Minibinder mutations against a bacterial nucleotidyltransferase

The target is a bacterial nucleotidyltransferase, or possibly one domain of it.

Target sequence: MIQIPQKEIEALCKKWKIDNLSLFGSALRKDFSEKSDVDLLFTFSKKVRYGFFELSKIQMELEKLLGRNVDLVSKKGIEASRNHLRREEILKSARVIYEER

Starting binder sequence: MKKYTKEQKKIIKEQAKEIVDYFIEKLREKFKGELLKKLVILLRKYFLKQVAKGLLNPDPEVQQATYDRLKYDLKNIENGKYDAVENFLKQ

Modelled complex:
């Protein structure tokens, strides 16, 4: 089971104006291993617009905090996806690790 | 569900590399020496990974979002706005 450095995650989310950060996928499963990627679902504040430079920096910071590869998935992207089965499964199973306020 | 074939993934990964090379060429105008060397390493490791992930997802909404982010990044560089790049270079 992955251990979450909660204070550091909270600081990172506040710094980047991330409103919600959640675990999903293999990080929640019994077969999670040291080599497993950590799947994270996120939302940004409506006050920010980020490109790949910011997204890549966020990924770098998260990988450093968690000690493993991170797969970042936008919640807005999942909600807009036409793959309804994948959308429902991810949104249903996601476990919140940070939520603003 | 339909997914890209192995050959299609190879082509898409090459497209992502070409996009990153284009960004490197644009950034050579501003970044020199050691900063440029570090920037190239980080671009090929992290930025490329993000771009490739977006392009490798066959969902049209993910494809559109990927191109919108690339356009946003390029527009900032063309307008001389380097704050995101400078932050990306920080440890």
């Amino acid at each position: 089971m992955i251990q979450i450095p909660q204070k550091e995650i909270e600081a990172l989310c506040k710094k980047w104006k991330i409103d919600n950060l959640s675990l999903f996928g293999s990080a929640l499963r019994k077969d999670f291993s040291e080599k497993s990627d950590v799947d994270l679902l996120f939302t940004f504040s409506k006050k920010v617009r980020y490109g790949f430079f910011e997204l890549s920096k966020i990924q770098m910071e998260l990988e450093k905090l968690l000690g493993r590869n991170v797969d970042l998935v936008s919640k807005k992207g999942i909600e807009a996806s036409r793959n309804h089965l994948r959308r429902e499964e991810i949104l249903k199973s996601a476990r919140v690790i940070y939520e603003e306020r | 569900m339909k997914k890209y074939t192995k050959e299609q993934k190879k082509i898409i990964k090459e497209q992502a590399k070409e996009i990153v090379d284009y960004f490197i060429e644009k950034l050579r105008e501003k970044f020199k020496g050691e900063l440029l060397k570090k920037l190239v390493i980080l671009l090929r490791k992290y930025f490329l990974k993000q771009v490739a992930k977006g392009l490798l997802n066959p969902d049209p909404e993910v494809q559109q979002a990927t191109y919108d982010r690339l356009k946003y990044d390029l527009k900032n560089i063309e307008n001389g706005k380097y704050d995101a790049v400078e932050n990306f270079l920080k440890q």

All structures and binding effects here are predictions, so experiments could show something different.

Design 1 makes the mutations F23M and A84I in the starting binder and is predicted to impair binding severely. Originally, F23 in helix 1 rests against target F53, and A84 in helix 4 lies against target E54. The mutant cannot be placed reliably on the target. Losing an aromatic partner for F53 or crowding E54 with a branched side chain could each be responsible.

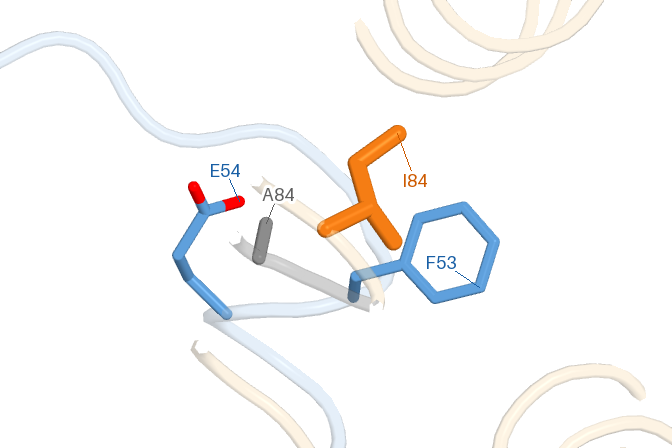
A84I near target F53 and E54, with the variant laid onto the earlier pose, the old side chain gray, the new one orange and target residues blue. Dashes in these pictures mark polar contacts in a single prediction; some don't hold up in repeat predictions, and the text doesn't count them.

Design 2 pairs E61T with A84S, and predicted binding is again much impaired. In the starting binder, E61 in helix 3 touches target A80 and forms a salt bridge with target R82. Threonine is shorter and uncharged, while serine adds a hydroxyl beside target E54. No dependable complex emerges, so the two effects cannot be separated.

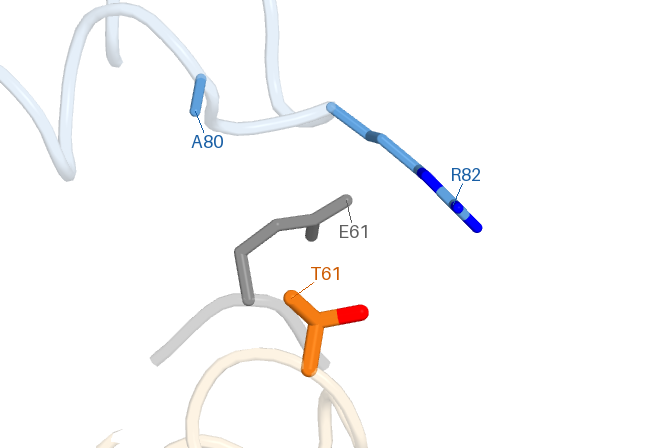
E61T beside target A80 and R82, overlaid on the earlier pose.

Design 3, with F47Y and A65E, is predicted to improve binding. Y47 in helix 2 keeps the contacts that phenylalanine made with target F52 and F53. In helix 3, A65 had no lasting partner, whereas the longer glutamate reaches target S74 and hydrogen bonds to it. Binder L27 loses its packing against F53. The new polar contact may explain the gain, but neither mutation is tested alone. Both are carried forward as the working design.

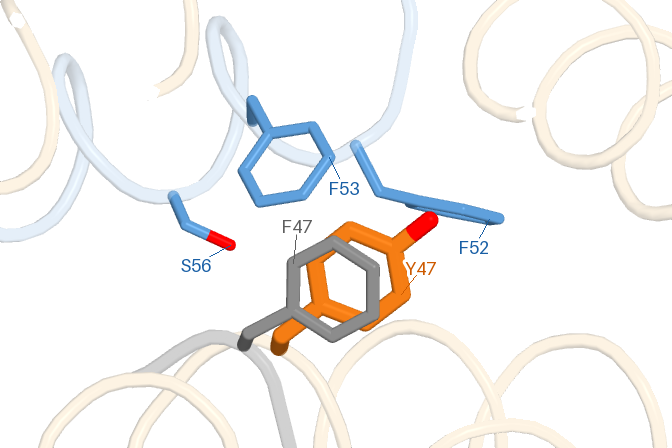
F47Y with target F52, F53 and S56.

Design 4 introduces N87Q and leaves predicted binding about the same. N87 in helix 4 lies against target K57 and shares a backbone hydrogen bond with it. Glutamine, one methylene longer, rests on target W16 instead. Binder F88 picks up contact with K57, while binder D59 loses a hydrogen bond to the backbone of target R82. These exchanges appear to cancel, and the mutation is not kept.

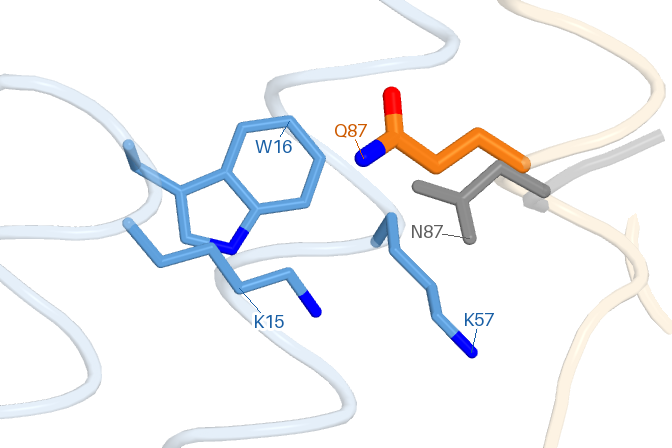
N87Q with target K15, W16 and K57.

In design 5, Y72K makes no appreciable difference to predicted binding. Y72 in helix 3 lies along the target loop of R49, Y50 and G51 and hydrogen bonds to the R49 backbone. Lysine preserves all of this except the G51 contact and adds a salt bridge to target E54. The charge pair may roughly repay the loss of the ring. The working design keeps tyrosine.

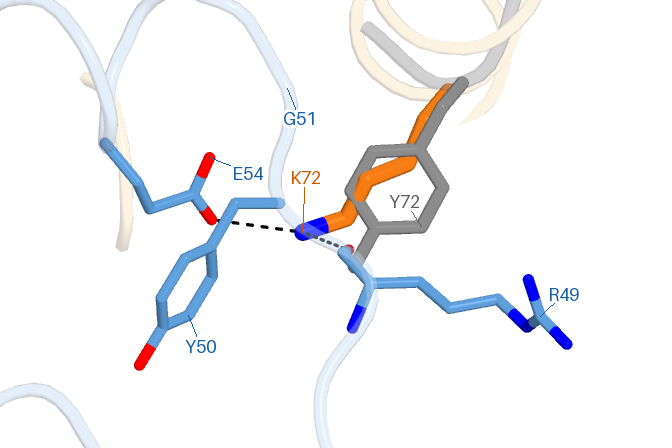
Y72K beside target R49, Y50, G51 and E54.

Design 6 tries Y72F, which is also predicted to be about neutral. The ring still covers target R49, Y50 and G51, but without the hydroxyl, the hydrogen bond to the R49 backbone disappears. Binder D59 also loses its bond to the target R82 backbone. Neither bond seems essential while the ring stays in place. The mutation is set aside.

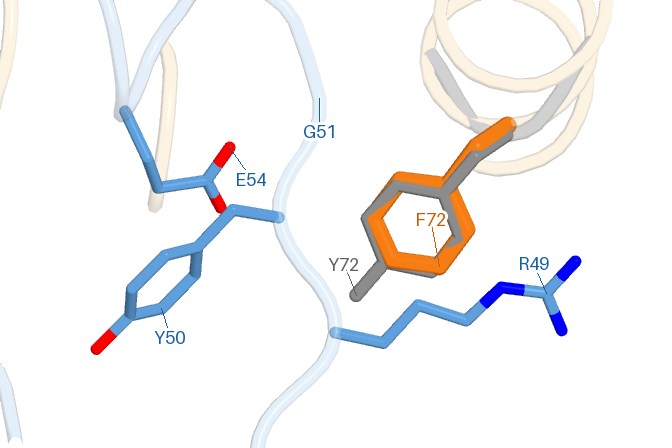
Y72F beside target R49, Y50, G51 and E54.

Design 7 carries E61Y, and predicted binding improves. In the working design, E61 only touches target A80, without the salt bridge it had at the start. Tyrosine spreads across K76, G77 and A80 of that target helix. A flat ring probably suits the patch because glycine leaves the helix surface open. The gain comes even though binder E65 loses its hydrogen bond to target S74, and Y61 joins the working design.

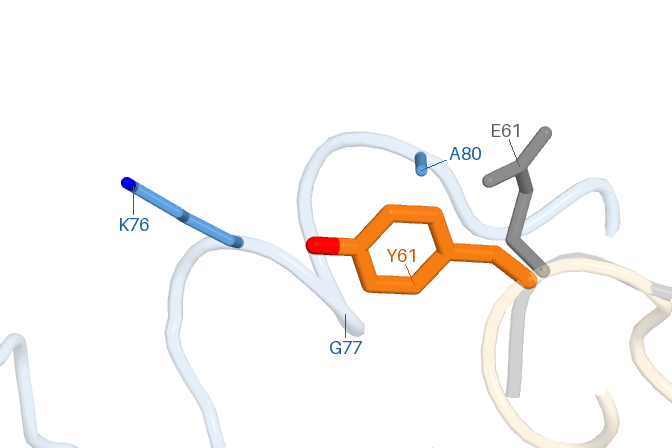
E61Y against target K76, G77 and A80.

Design 8 combines V51D with Y61K and is predicted to impair binding. K61 retains target A80 but gives up K76 and G77. In helix 2, D51 still touches target F52, putting a carboxylate where valine offered a nonpolar surface. Either change could be costly. New hydrogen bonds from binder Y46 and E65 to target E63 and S74, and contact between binder P60 and target R82, do not make up the difference.

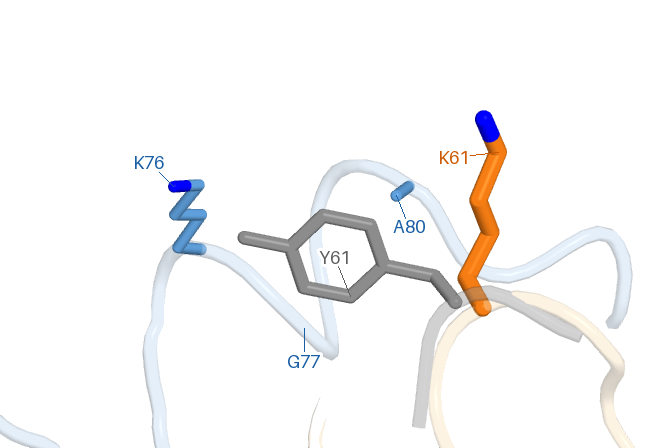
Y61K against target K76, G77 and A80.

With L70V and F88W, design 9 is predicted to impair binding greatly. V70 in helix 3 still touches target F52, as leucine did. W88 in helix 4 keeps target F53, S56 and M60 and adds K57. The contacts do not explain so large a loss, although valine may fill its space less well or tryptophan may be too bulky.

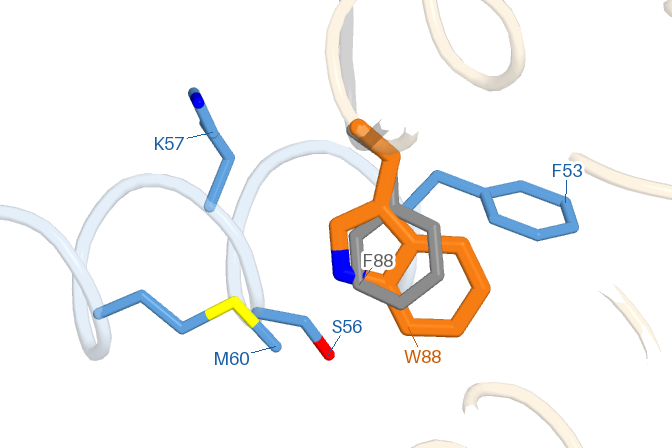
F88W with target F53, S56, K57 and M60.

Design 10 repeats N87Q, now alongside Y61, and predicted binding hardly moves. As before, the residue trades its backbone hydrogen bond with target K57 for contact with target W16. The two arrangements seem to be of similar value, and the working design is unchanged.

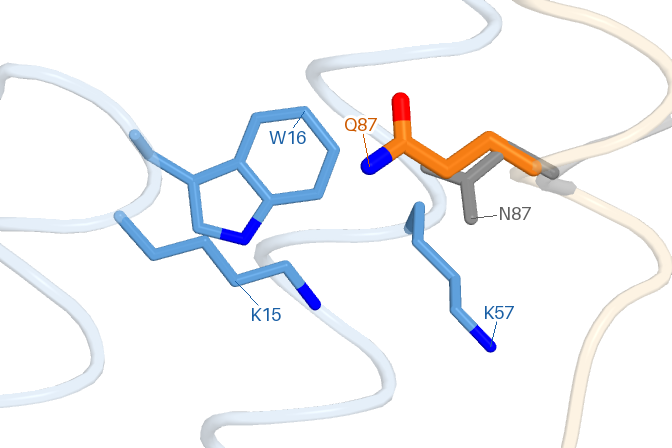
N87Q near target K15, W16 and K57.

Design 11 brings together D73L, N87W and F88V, with a severe predicted impairment of binding. D73 in helix 3 normally sits against target G51 and F53 and hydrogen bonds to the F52 backbone, which a leucine side chain cannot do. Valine offers less surface than F88 to target F53, S56 and M60, and tryptophan adds bulk near target K57. The binder's position becomes uncertain, and no single mutation can be blamed.

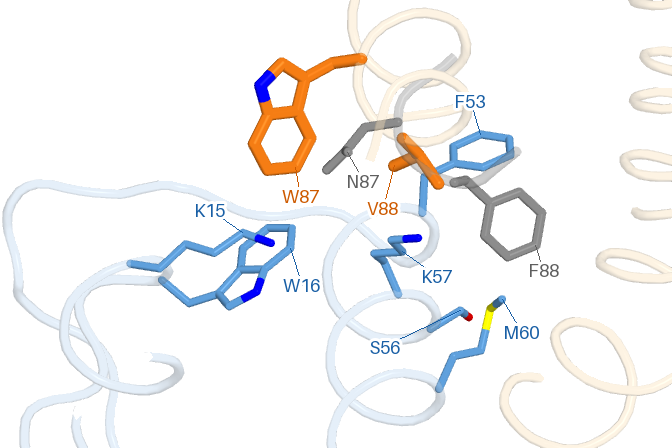
F88V and N87W overlaid on the earlier pose, near target W16, F53, S56, K57 and M60.

In design 12, D68Q, Y72D and V85W are predicted to impair binding sharply. Binder position 68 only grazes target R49 with either residue. D72 forms a salt bridge to R49 but abandons the tyrosine's loop packing and backbone hydrogen bond. W85 adds target E54 to the F53 contact that valine made. Meanwhile, binder F88 comes away from target F53 and S56, and binder N87 loses its bond to target K57, suggesting that the larger residue displaces helix 4. Extra packing by binder L42 and Y46 does not compensate.

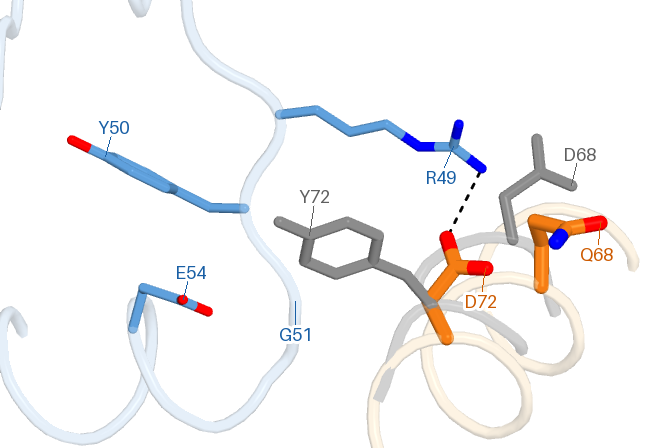
Y72D and D68Q with target R49, Y50, G51 and E54.

Design 13 contains L27K, D73S and I77L, and predicted binding is heavily impaired. Before mutation, all three binder residues border target F53, with L27 only brushing it. The mutant has no trustworthy bound arrangement. Serine may be too short to replace the aspartate's bond to the target F52 backbone, while the other mutations bring charge and a different shape to the surroundings of F53.

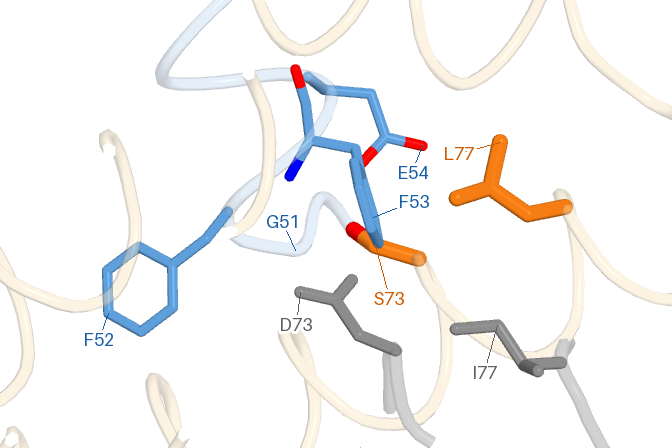
D73S and I77L overlaid on the earlier pose, with target G51, F52, F53 and E54.

Design 14 tests F88L alone and has little predicted effect on binding. Leucine keeps target S56, loses F53 and M60, and gains K57. Binder Y46 makes new contacts with target S56 and Q59 and a hydrogen bond to E63, which may offset the smaller side chain. An aromatic ring thus appears optional at position 88, though the working design retains it.

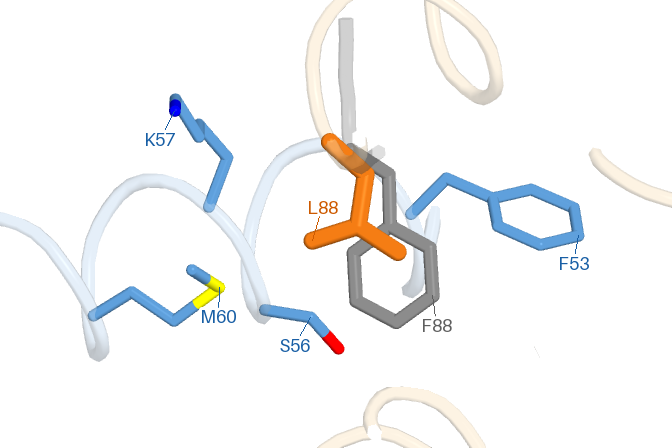
F88L with target F53, S56, K57 and M60.

Design 15, N87L, is predicted to bind about as well as the working design. Like glutamine, leucine gives up the backbone hydrogen bond with target K57 and leans on target W16. That polar and nonpolar residues behave alike suggests a tolerant position. Leucine is not adopted.

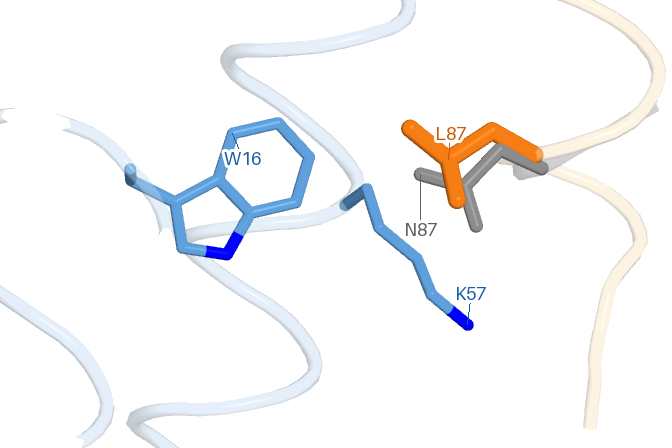
N87L with target W16 and K57.

Design 16 combines D59N, Y72K and N87Q and is predicted to improve binding. In the binder loop before helix 3, D59 hydrogen bonded to target S81 and the R82 backbone, whereas N59 bonds to the backbone of target G77. Unlike aspartate, asparagine has a side chain that can donate a hydrogen bond. K72 again pairs with target E54, Q87 rests on target W16, and binder E65 regains its bond to target S74. Y72K and N87Q were each neutral alone, which points to D59N or to the combination. All three enter the working design.

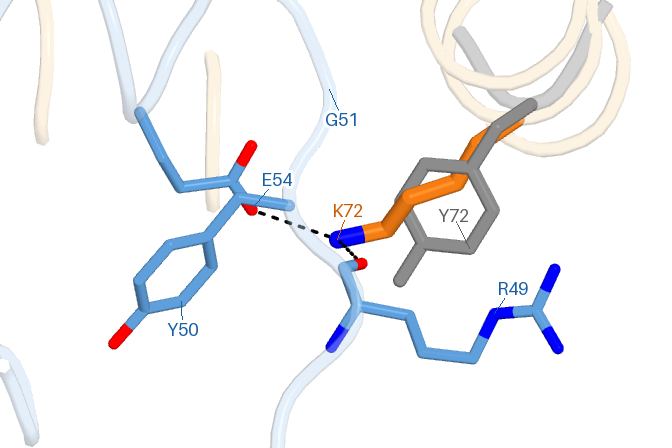
Y72K with target R49, Y50, G51 and E54.

For design 17, with Y46L, R69I and F88Y, the prediction is greatly impaired binding. R69 in helix 3 had hydrogen bonded to the target Y50 backbone while lying against G51, F52 and L55. Isoleucine has neither that reach nor the polar tip. Binder Y46 and F88 both touched target M60, so that patch is altered too. The complex is no longer well defined, and the loss of arginine is a plausible but untested cause.

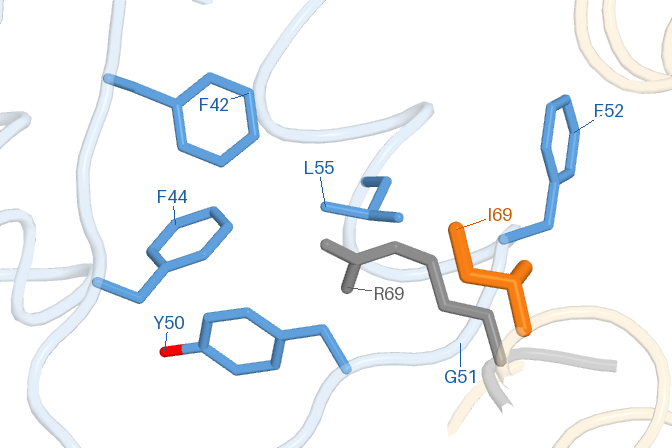
R69I among target F42, F44, Y50, G51, F52 and L55.

Design 18 makes the single mutation E65K, which is predicted to impair binding strongly. The glutamate's hydrogen bond to target S74 goes, lysine finds no stable partner, and binder K72 slips off target Y50. Design 7 improved despite losing the same S74 bond, so that bond alone is unlikely to explain the drop. The charge reversal may matter, perhaps through repulsion from binder R69 one turn away. E65 stays.

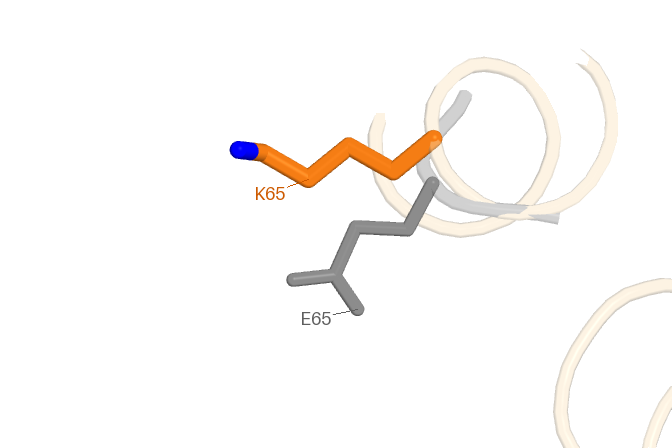
E65K with the old binder laid onto the new pose and no target residue close enough to draw.

Design 19 applies D73S and I77Q, and a large impairment of binding is predicted. No reliable placement on the target is found. Serine shortens the residue that bonded to the target F52 backbone, and glutamine puts a polar amide where isoleucine met target F53. Every design that replaces D73 fares similarly, despite removing a like charge near target E54, but each also carries other mutations.

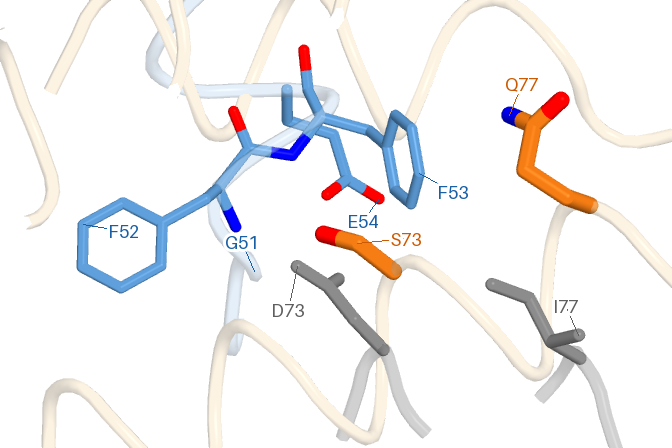
D73S and I77Q overlaid on the earlier pose, with target G51, F52, F53 and E54.

The best overall is design 16, which carries F47Y, D59N, E61Y, A65E, Y72K and N87Q. It has a confidently modelled interface and is predicted to bind far better than the starting binder.

Final binder sequence: MKKYTKEQKKIIKEQAKEIVDYFIEKLREKFKGELLKKLVILLRKYYLKQVAKGLLNPNPYVQQETYDRLKKDLKNIENGKYDAVEQFLKQ

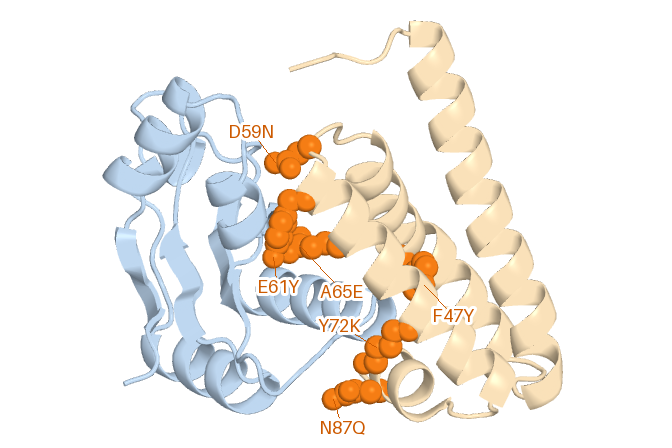
The final complex, with the target pale blue, the binder pale orange and side chains that differ from the start as orange spheres.

The predictions favor a binder that encloses target F52 and F53 in closely fitting, mostly nonpolar side chains. Binder V51, T66 and L70 meet F52, while L43, I77, V85 and F88 meet F53, and Y47 touches both. Polar groups surround this core: binder R69, K72 and D73 bond to the target backbone at Y50, R49 and F52, binder Q50 bonds to target Q59, and binder K53 pairs with target D71.

Toward the edge, the predictions favor tyrosine at binder position 61 over target K76, G77 and A80, and glutamate at 65 near target S74. Asparagine at 59 is favored in company with K72 and Q87. Position 72 accepts tyrosine, phenylalanine or lysine, all long enough to lie along the target loop. Position 87 accepts asparagine, glutamine or leucine, and 88 accepts phenylalanine or leucine.

The clearest thing to avoid is lysine at binder position 65. On the weaker evidence of combined mutations, the predictions also disfavor replacing R69, D73 or A84, putting aspartate at 51 or 72, placing charged or polar residues at 27 or 77 beside target F53, and enlarging 85 or 88 to tryptophan.